# Fitting a minibinder to an ArsR family regulator from Kribbella

A lysine stands out from a helix of this target, an ArsR family transcriptional regulator from Kribbella, offering a positive tip on a long, greasy stem. A histidine and a proline lie further along the helix, and an arginine-bearing hairpin sits alongside. All structures and outcomes here are a model's predictions, plausible but untested by experiment.

Target sequence: MLLTIAEPGRALSTEPIGEREAAVAAASFRALGDPVRLRLLSMIASCGTDSLCVCELASGFSVTGPTISHHLKVLRQGGLIHSDRHGNRINYRADLIALNRLGALLTMCDNRHDGAPS

Starting design, a 68-residue minibinder: SGFRQMLLAMIRGFIREFRRKGDRDAALVVRALRRARRRAQRAPSDDAALEIWDDVLDEVVAYYEARQ

Here is the predicted structure of the unmutated complex.
């Protein structure tokens, strides 16, 4: 039973995921279940330590800044990005810890060992 | 302030966009956006205006989620 925060090999296949962790992860995956939001996340995450503002993000799409803002809200609600006010702008940055945790859940390997610790 | 003006411009942009949609649910979003605009204009700080903006985005998200 998976009741701890982190262990090596803690993919979904390693131990059953707990209820709280499953709810958090599911919300994050729902936020990614849209091609526009996946592209937005990729743009934000690709900036390294830099953050991006709404108008810079909008320039990568054939849409207006207000139109993109609701997608960014969904990503924030999913725990995948953060926003802050910086001068006269709203800037966004990726939560790499949250993203790497989601990746770890899906990094499946064959954990059907004989069960004997060494 | 410049930040307040940016938020108000984004709210006005959403109002314009949702008025063009013409359906009943879009009209409800326009009403929420107009309330948010008035509240943001009178907010005691830019951070309070940002909170008002963030709250009204929930109405916009709900609109798009109802349409898939």
């Amino acid at each position: 039973m998976l009741l701890t925060i982190a262990e090596p090999g803690r993919a979904l296949s390693t131990e059953p995921i707990g209820e709280r962790e499953a709810a958090v992860a599911a919300a994050s995956f729902r936020a990614l279940g849209d091609p526009v939001r996946l592209r937005l996340l990729s743009m934000i995450a690709s900036c390294g330590t830099d953050s991006l503002c709404v108008c810079e993000l909008a320039s990568g799409f054939s849409v207006t800044g207000p139109t993109i803002s609701h997608h960014l809200k969904v990503l924030r609600q999913g725990g995948l990005i953060h926003s802050d006010r910086h001068g006269n702008r709203i800037n966004y940055r990726a939560d790499l810890i949250a993203l790497n945790r989601l990746g770890a859940l899906l990094t499946m390997c064959d954990n059907r060992h004989d069960g004997a610790p060494s | 302030s410049g930040f307040r003006q940016m938020l108000l411009a984004m709210i006005r942009g959403f109002i314009r966009e949702f008025r063009r949609k013409g359906d009943r649910d879009a009209a409800l979003v326009v009403r929420a956006l107009r309330r948010a605009r008035r509240r943001a204009q009178r907010a005691p700080s830019d951070d309070a205006a940002l909170e008002i903006w963030d709250d009204v985005l929930d109405e916009v998200v709900a609109y798009y989620e109802a349409r898939q």

The binder's first helix runs from the target's hairpin, R85 to I90, toward its P66 and T67, while the third helix lies along the target's S69 to Q77. Each trial modifies the best design so far and is compared with it. Replaced residues are always the binder's, and the partners they touch are the target's.

## Trial 1: F3V

F3, early in the first helix, rests against the target's R85, N88, R89 and I90 and makes a backbone hydrogen bond to N88. Replacing it with valine is predicted to be very harmful. The binder no longer has a reliable placement, perhaps because a short, branched side chain cannot cover the hairpin as a ring does.

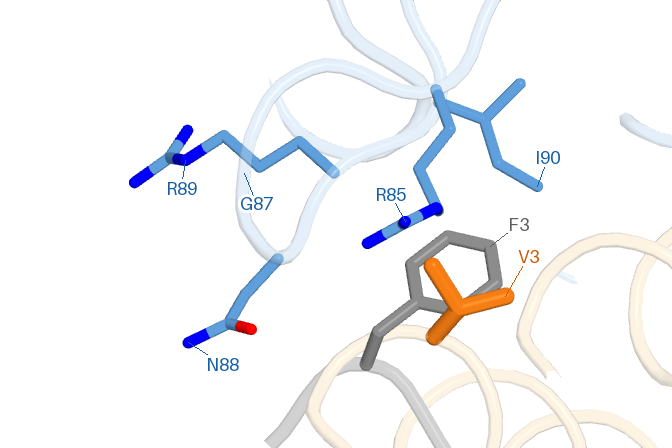
F3V overlaid on the earlier pose near target R85 and G87 to I90, with the old side chain gray, the new one orange and the target's residues blue. Throughout, dashed lines are the polar contacts of just the one model drawn; the text follows the consensus of the predictions, so the two can differ.

## Trial 2: F3E and W53Y

Glutamate replaces the same hairpin-facing ring, while W53, which lies against the target's S69 from the third helix, becomes tyrosine. The pair scores far below the starting design, and its docking is uncertain. Both replacements remove nonpolar surface, but this trial cannot separate their effects.

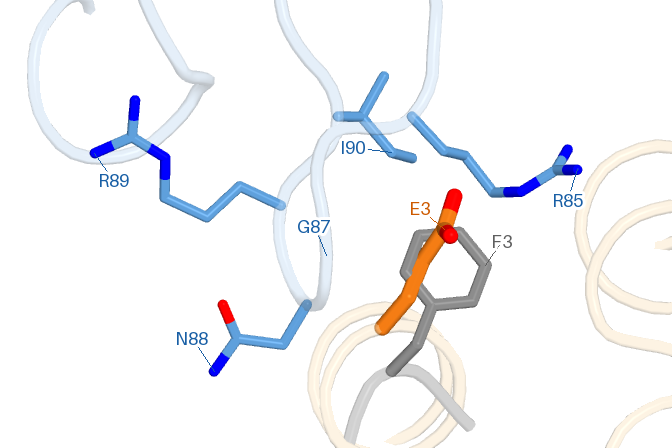
F3E beside target R85, N88, R89 and I90.

## Trial 3: D58G

D58, in the third helix, forms a salt bridge with the target's K73 and a hydrogen bond to Q77. Glycine here is expected to hurt badly. No clear binding mode emerges. Glycine can make neither side-chain interaction and may also loosen the helix.

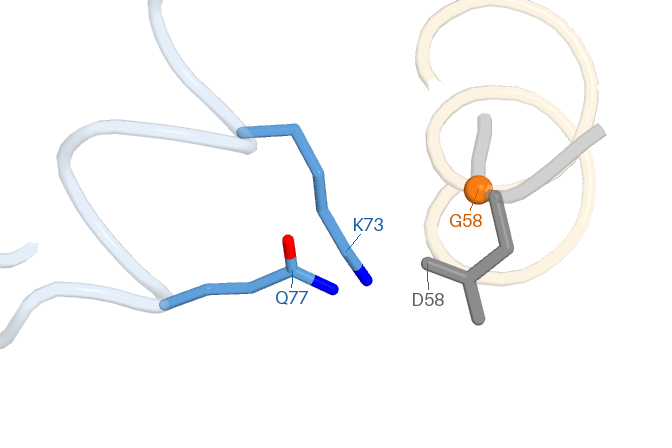
D58G overlaid on the earlier pose, with target K73 and Q77.

## Trial 4: L57K

The neighboring L57 nestles against the target's S69 and K73. With lysine in its place, the design scores far below the original and has no dependable pose. A likely reason is that a snug nonpolar contact gives way to a positive charge beside the already positive K73.

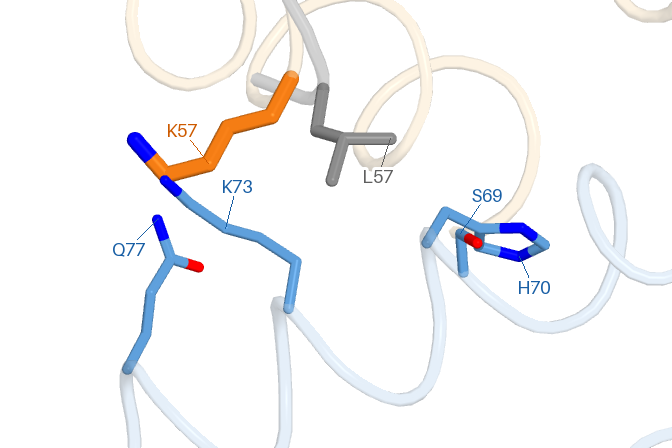
L57K overlaid on the earlier pose, with target S69, H70, K73 and Q77.

## Trial 5: F3A

Alanine trims F3, the ring on the target's hairpin, to a methyl group. The replacement is predicted to be severely harmful, and the model cannot settle on a complex. Since alanine suits helices well, the missing ring is a likelier cause than damage to the fold.

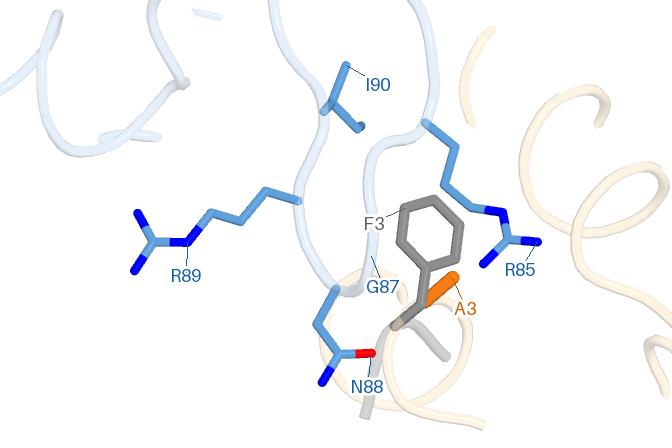
F3A overlaid on the earlier pose, with target R85 and G87 to I90.

## Trial 6: V60D

V60 in the third helix leans on the target's H70. Aspartate is expected to hurt greatly, leaving the binder's position in doubt. Although histidine can pair with an acid, partly burying a carboxylate here probably costs more than such pairing returns.

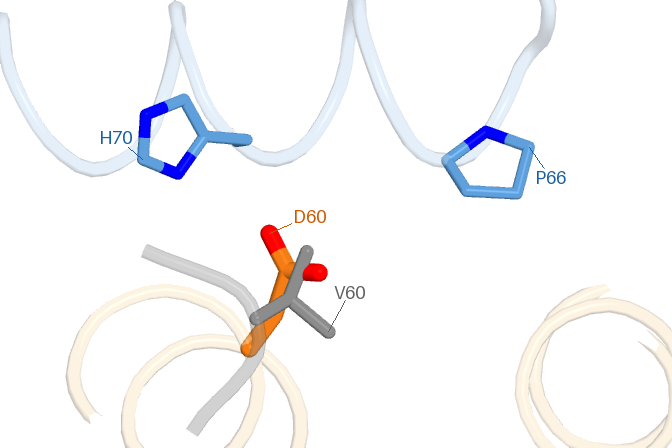
V60D near target P66 and H70.

## Trial 7: D54F

The binder's D54 lies against the target's K73, shares a backbone hydrogen bond with it, and forms salt bridges with K73 and R76. Phenylalanine scores below the starting design, and no trustworthy pose results. A ring can rest on the stems of basic residues but cannot balance their charges, which may explain the loss.

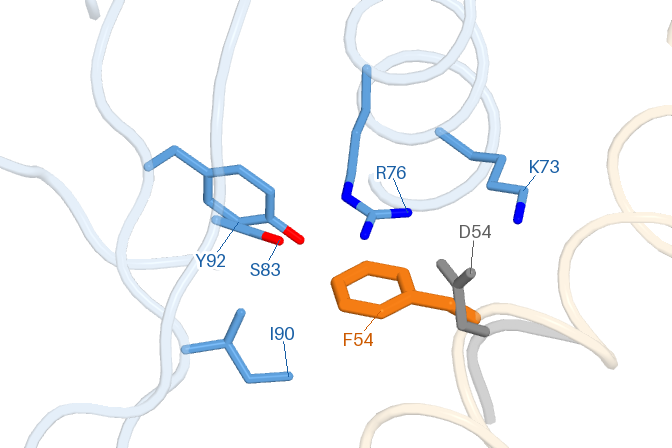
D54F among target K73, R76, S83, I90 and Y92.

## Trial 8: D58L

Leucine now replaces D58, the partner of the target's K73 and Q77. This is predicted to be strongly harmful, with the docking left unresolved. Leucine favors helices yet fares poorly, as glycine does, so the common cause is probably the missing carboxylate.

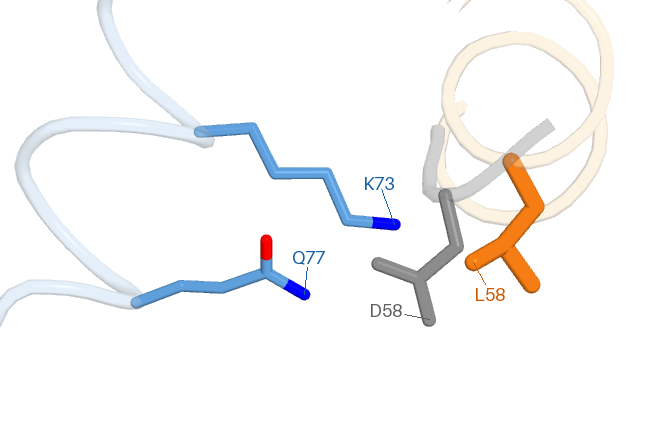
D58L facing target K73 and Q77.

## Trial 9: V61T

V61 sits among the target's H70, K73 and V74, and threonine swaps one of its methyl groups for a hydroxyl. The change is expected to hurt, and the binder's placement becomes unreliable. With the shape nearly preserved, the result suggests that this niche prefers a nonpolar occupant.

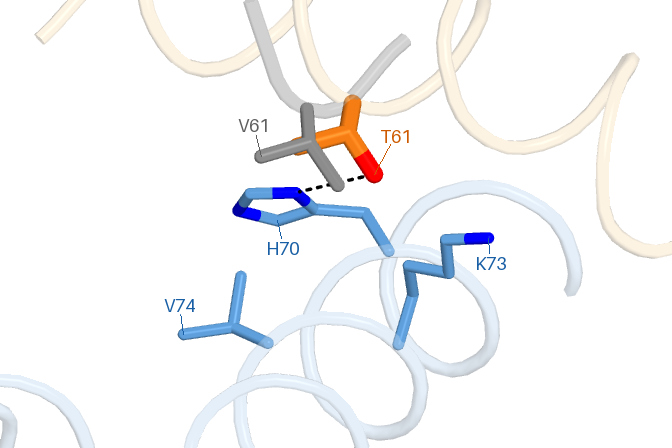
V61T with target H70, K73 and V74.

## Trial 10: F14M

F14, midway along the first helix, lies across the target's P66, T67 and S69. The methionine variant scores far above the starting design and becomes the best design so far. M14 keeps only the contact with P66, so added contacts do not explain the gain. Possibly a slim, flexible chain lets the rest of the binder seat more comfortably than a rigid ring allows.

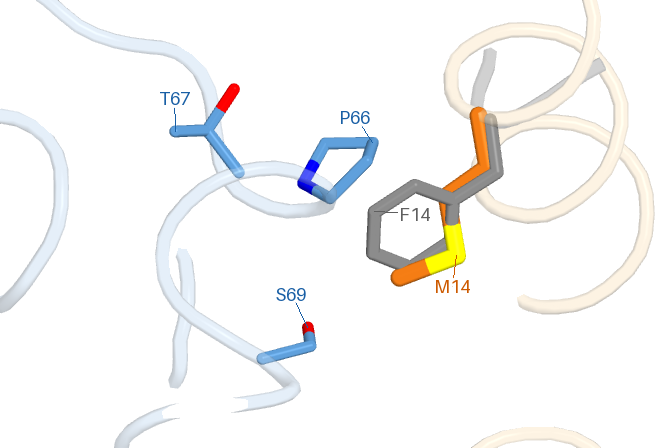
F14M beside target P66, T67 and S69.

## Trial 11: Y64N

Y64, late in the third helix, rests on the target's H70. Asparagine is predicted to be very harmful relative to the F14M design. N64 still touches H70 and even gains a hydrogen bond to it, but that bond apparently cannot make up for the broad surface of an aromatic ring.

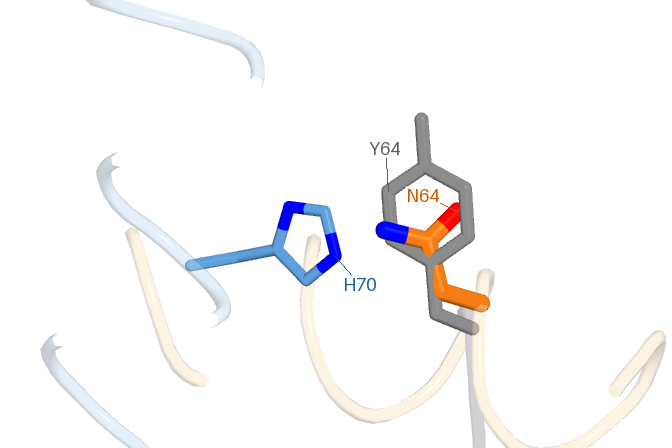
Y64N next to target H70.

## Trial 12: M10E and L57G

M10 in the first helix touches the target's P66, and L57 touches its S69 and K73. Changing them to glutamate and glycine is expected to hurt severely, and no convincing complex forms in the model. Either a charge beside the proline or a gap where the leucine sits could be responsible.

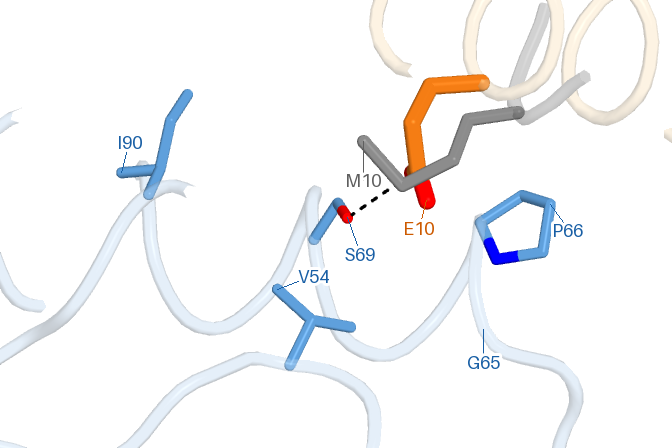
M10E among target V54, G65, P66, S69 and I90.

## Trial 13: F3E

Glutamate again replaces F3 against the target's hairpin, this time alone and in the F14M design. It scores far below that design, without a well-defined pose. The nearby R85 and R89 might seem to invite an acid, but together with valine and alanine, this result suggests that the spot needs nonpolar bulk.

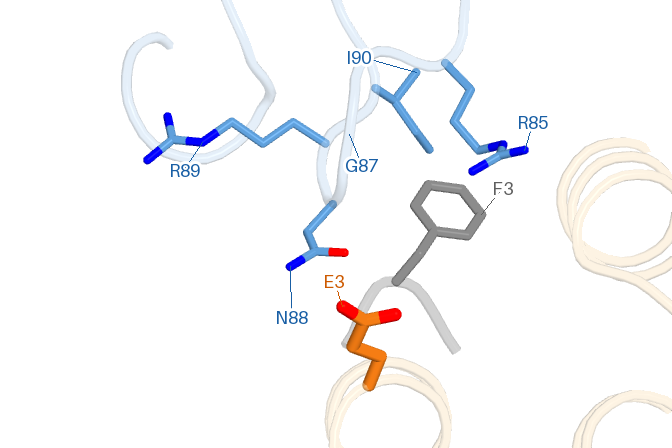
F3E overlaid on the earlier pose, with target R85 and G87 to I90.

## Trial 14: G2E and F3L

G2, which only grazes the target's N88, becomes glutamate, and the hairpin-covering F3 becomes leucine. Together they are predicted to be highly harmful, and the docking is again uncertain. Leucine may be a poor substitute for a flat ring, though G2E could contribute too.

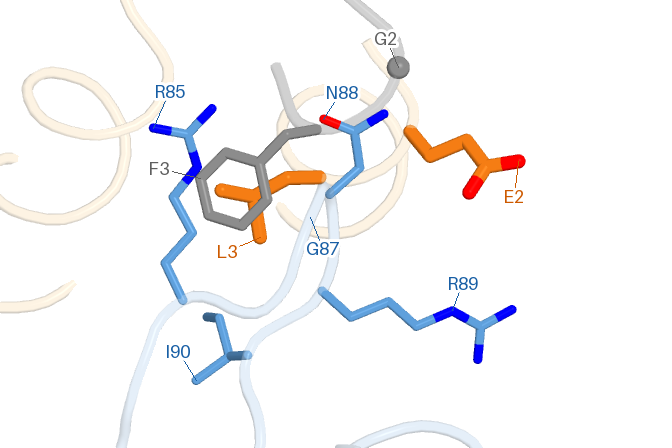
G2E and F3L near target R85 and G87 to I90.

## Trial 15: M14Q and D46R

Glutamine replaces M14 on the target's P66, and arginine replaces D46, which brushes the target's R85 from the start of the third helix. The combination is expected to hurt a great deal and yields no reliable placement. A polar amide against proline and repulsion between arginines are both plausible causes.

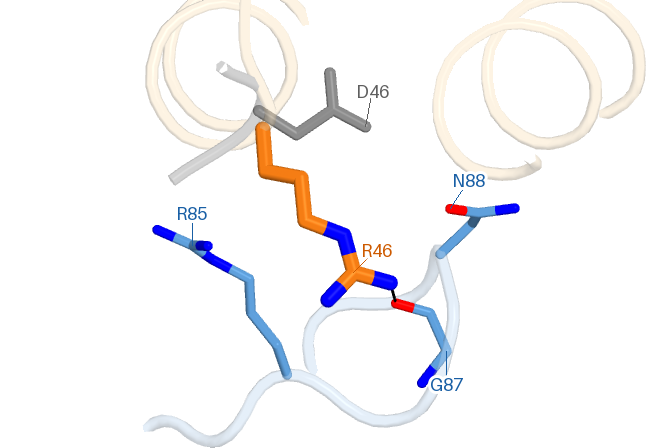
D46R near target R85, G87 and N88.

## Trial 16: L50K

L50 in the third helix makes a hydrophobic contact with the target's I90. Lysine scores far below the best design so far, and the model is unsure where the binder sits. A positive charge is probably unwelcome against an isoleucine, especially with the target's R85 nearby.

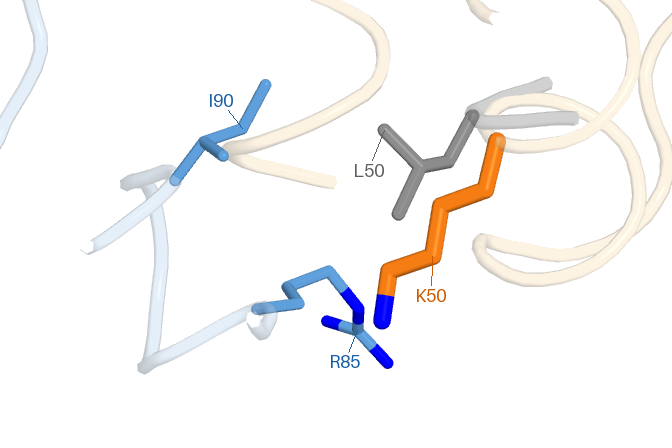
L50K overlaid on the earlier pose, with target R85 and I90.

## Trial 17: M6Y

M6, a helical turn from F3, lies on the target's R89 and I90. Tyrosine is predicted to be helpful and is carried forward alongside F14M. Y6 retains both contacts and also reaches N88, although the binder's D47 loses its salt bridge with the target's R85. A second ring likely covers the hairpin more fully.

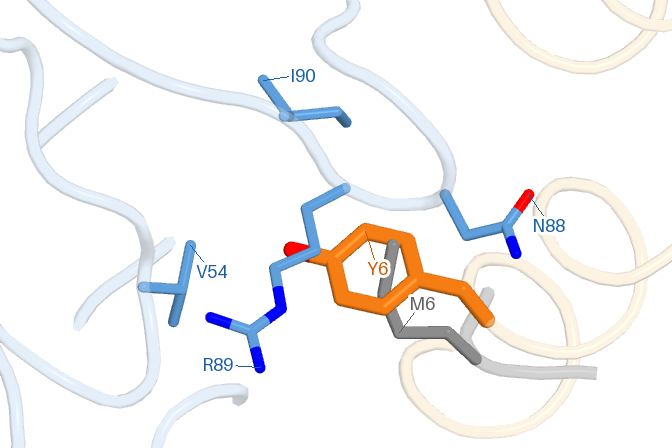
M6Y with target V54, N88, R89 and I90.

## Trial 18: E51R and V61I

E51, which has no consistent contact with the target, becomes arginine, while V61, among the target's H70, K73 and V74, becomes isoleucine. The pair is expected to help, and both replacements join the best design so far. I61 keeps the same partners, R51 likewise has no lasting one, and the binder's D58 loses its hydrogen bond to the target's Q77. Isoleucine may fill the niche better, consistent with the threonine result, but an indirect effect of R51 cannot be excluded.

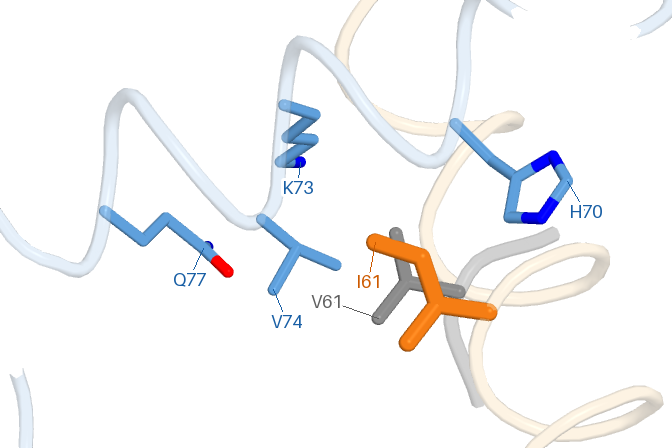
V61I among target H70, K73, V74 and Q77.

## Trial 19: E17R and D46N

E17 in the first helix hydrogen-bonds to the target's T67, and D46 now rests against the target's R85 in a salt bridge. Replacing them with arginine and asparagine is predicted to be very harmful. R17 keeps a hydrogen bond to T67 and also leans on it, but N46 scarcely reaches R85. The binder's Y6 and M10 also lose contact with the target's N88 and V54, respectively. The broken salt bridge is a reasonable suspect, though neither replacement is tested alone.

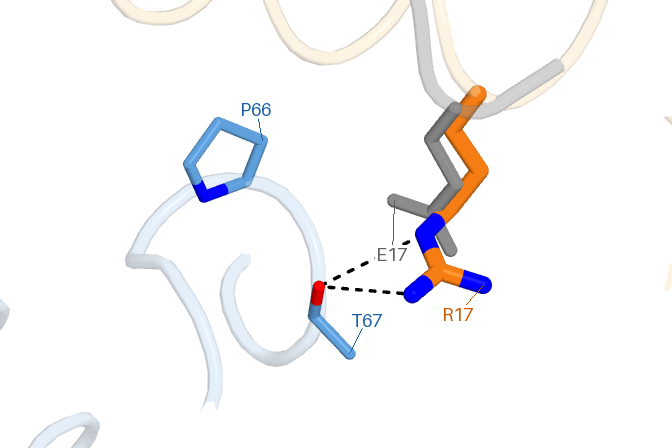
E17R beside target P66 and T67.

## What this target wants from a binder

The best design overall comes from trial 18 and carries M6Y, F14M, E51R and V61I. It scores far above the start, and its interface is predicted with confidence.

Final design: SGFRQYLLAMIRGMIREFRRKGDRDAALVVRALRRARRRAQRAPSDDAALRIWDDVLDEVIAYYEARQ

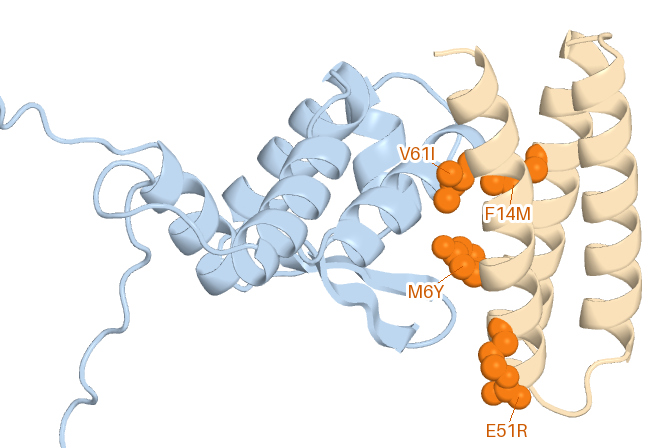
The whole final complex, with the target pale blue, the binder pale orange and the side chains that differ from the start as orange spheres.

At the target's hairpin, the predictions favor aromatic rings at binder positions 3 and 6, with the nonpolar L50 against the target's I90. Over the target's P66, they prefer methionine to phenylalanine at position 14. Along the target's S69 to V74, they favor hydrophobic side chains at binder positions 57, 60 and 61 and a ring at 64.

The target's K73 and R76 appear to want acids at binder positions 54 and 58. The binder's M10, E17, D46 and W53 also contribute contacts, but the case for keeping them is weaker because they are only replaced in pairs.

The predictions argue against shrinking F3, removing the acids that face the target's lysine, and putting charged or small polar groups into the nonpolar contacts, even where a new hydrogen bond is on offer.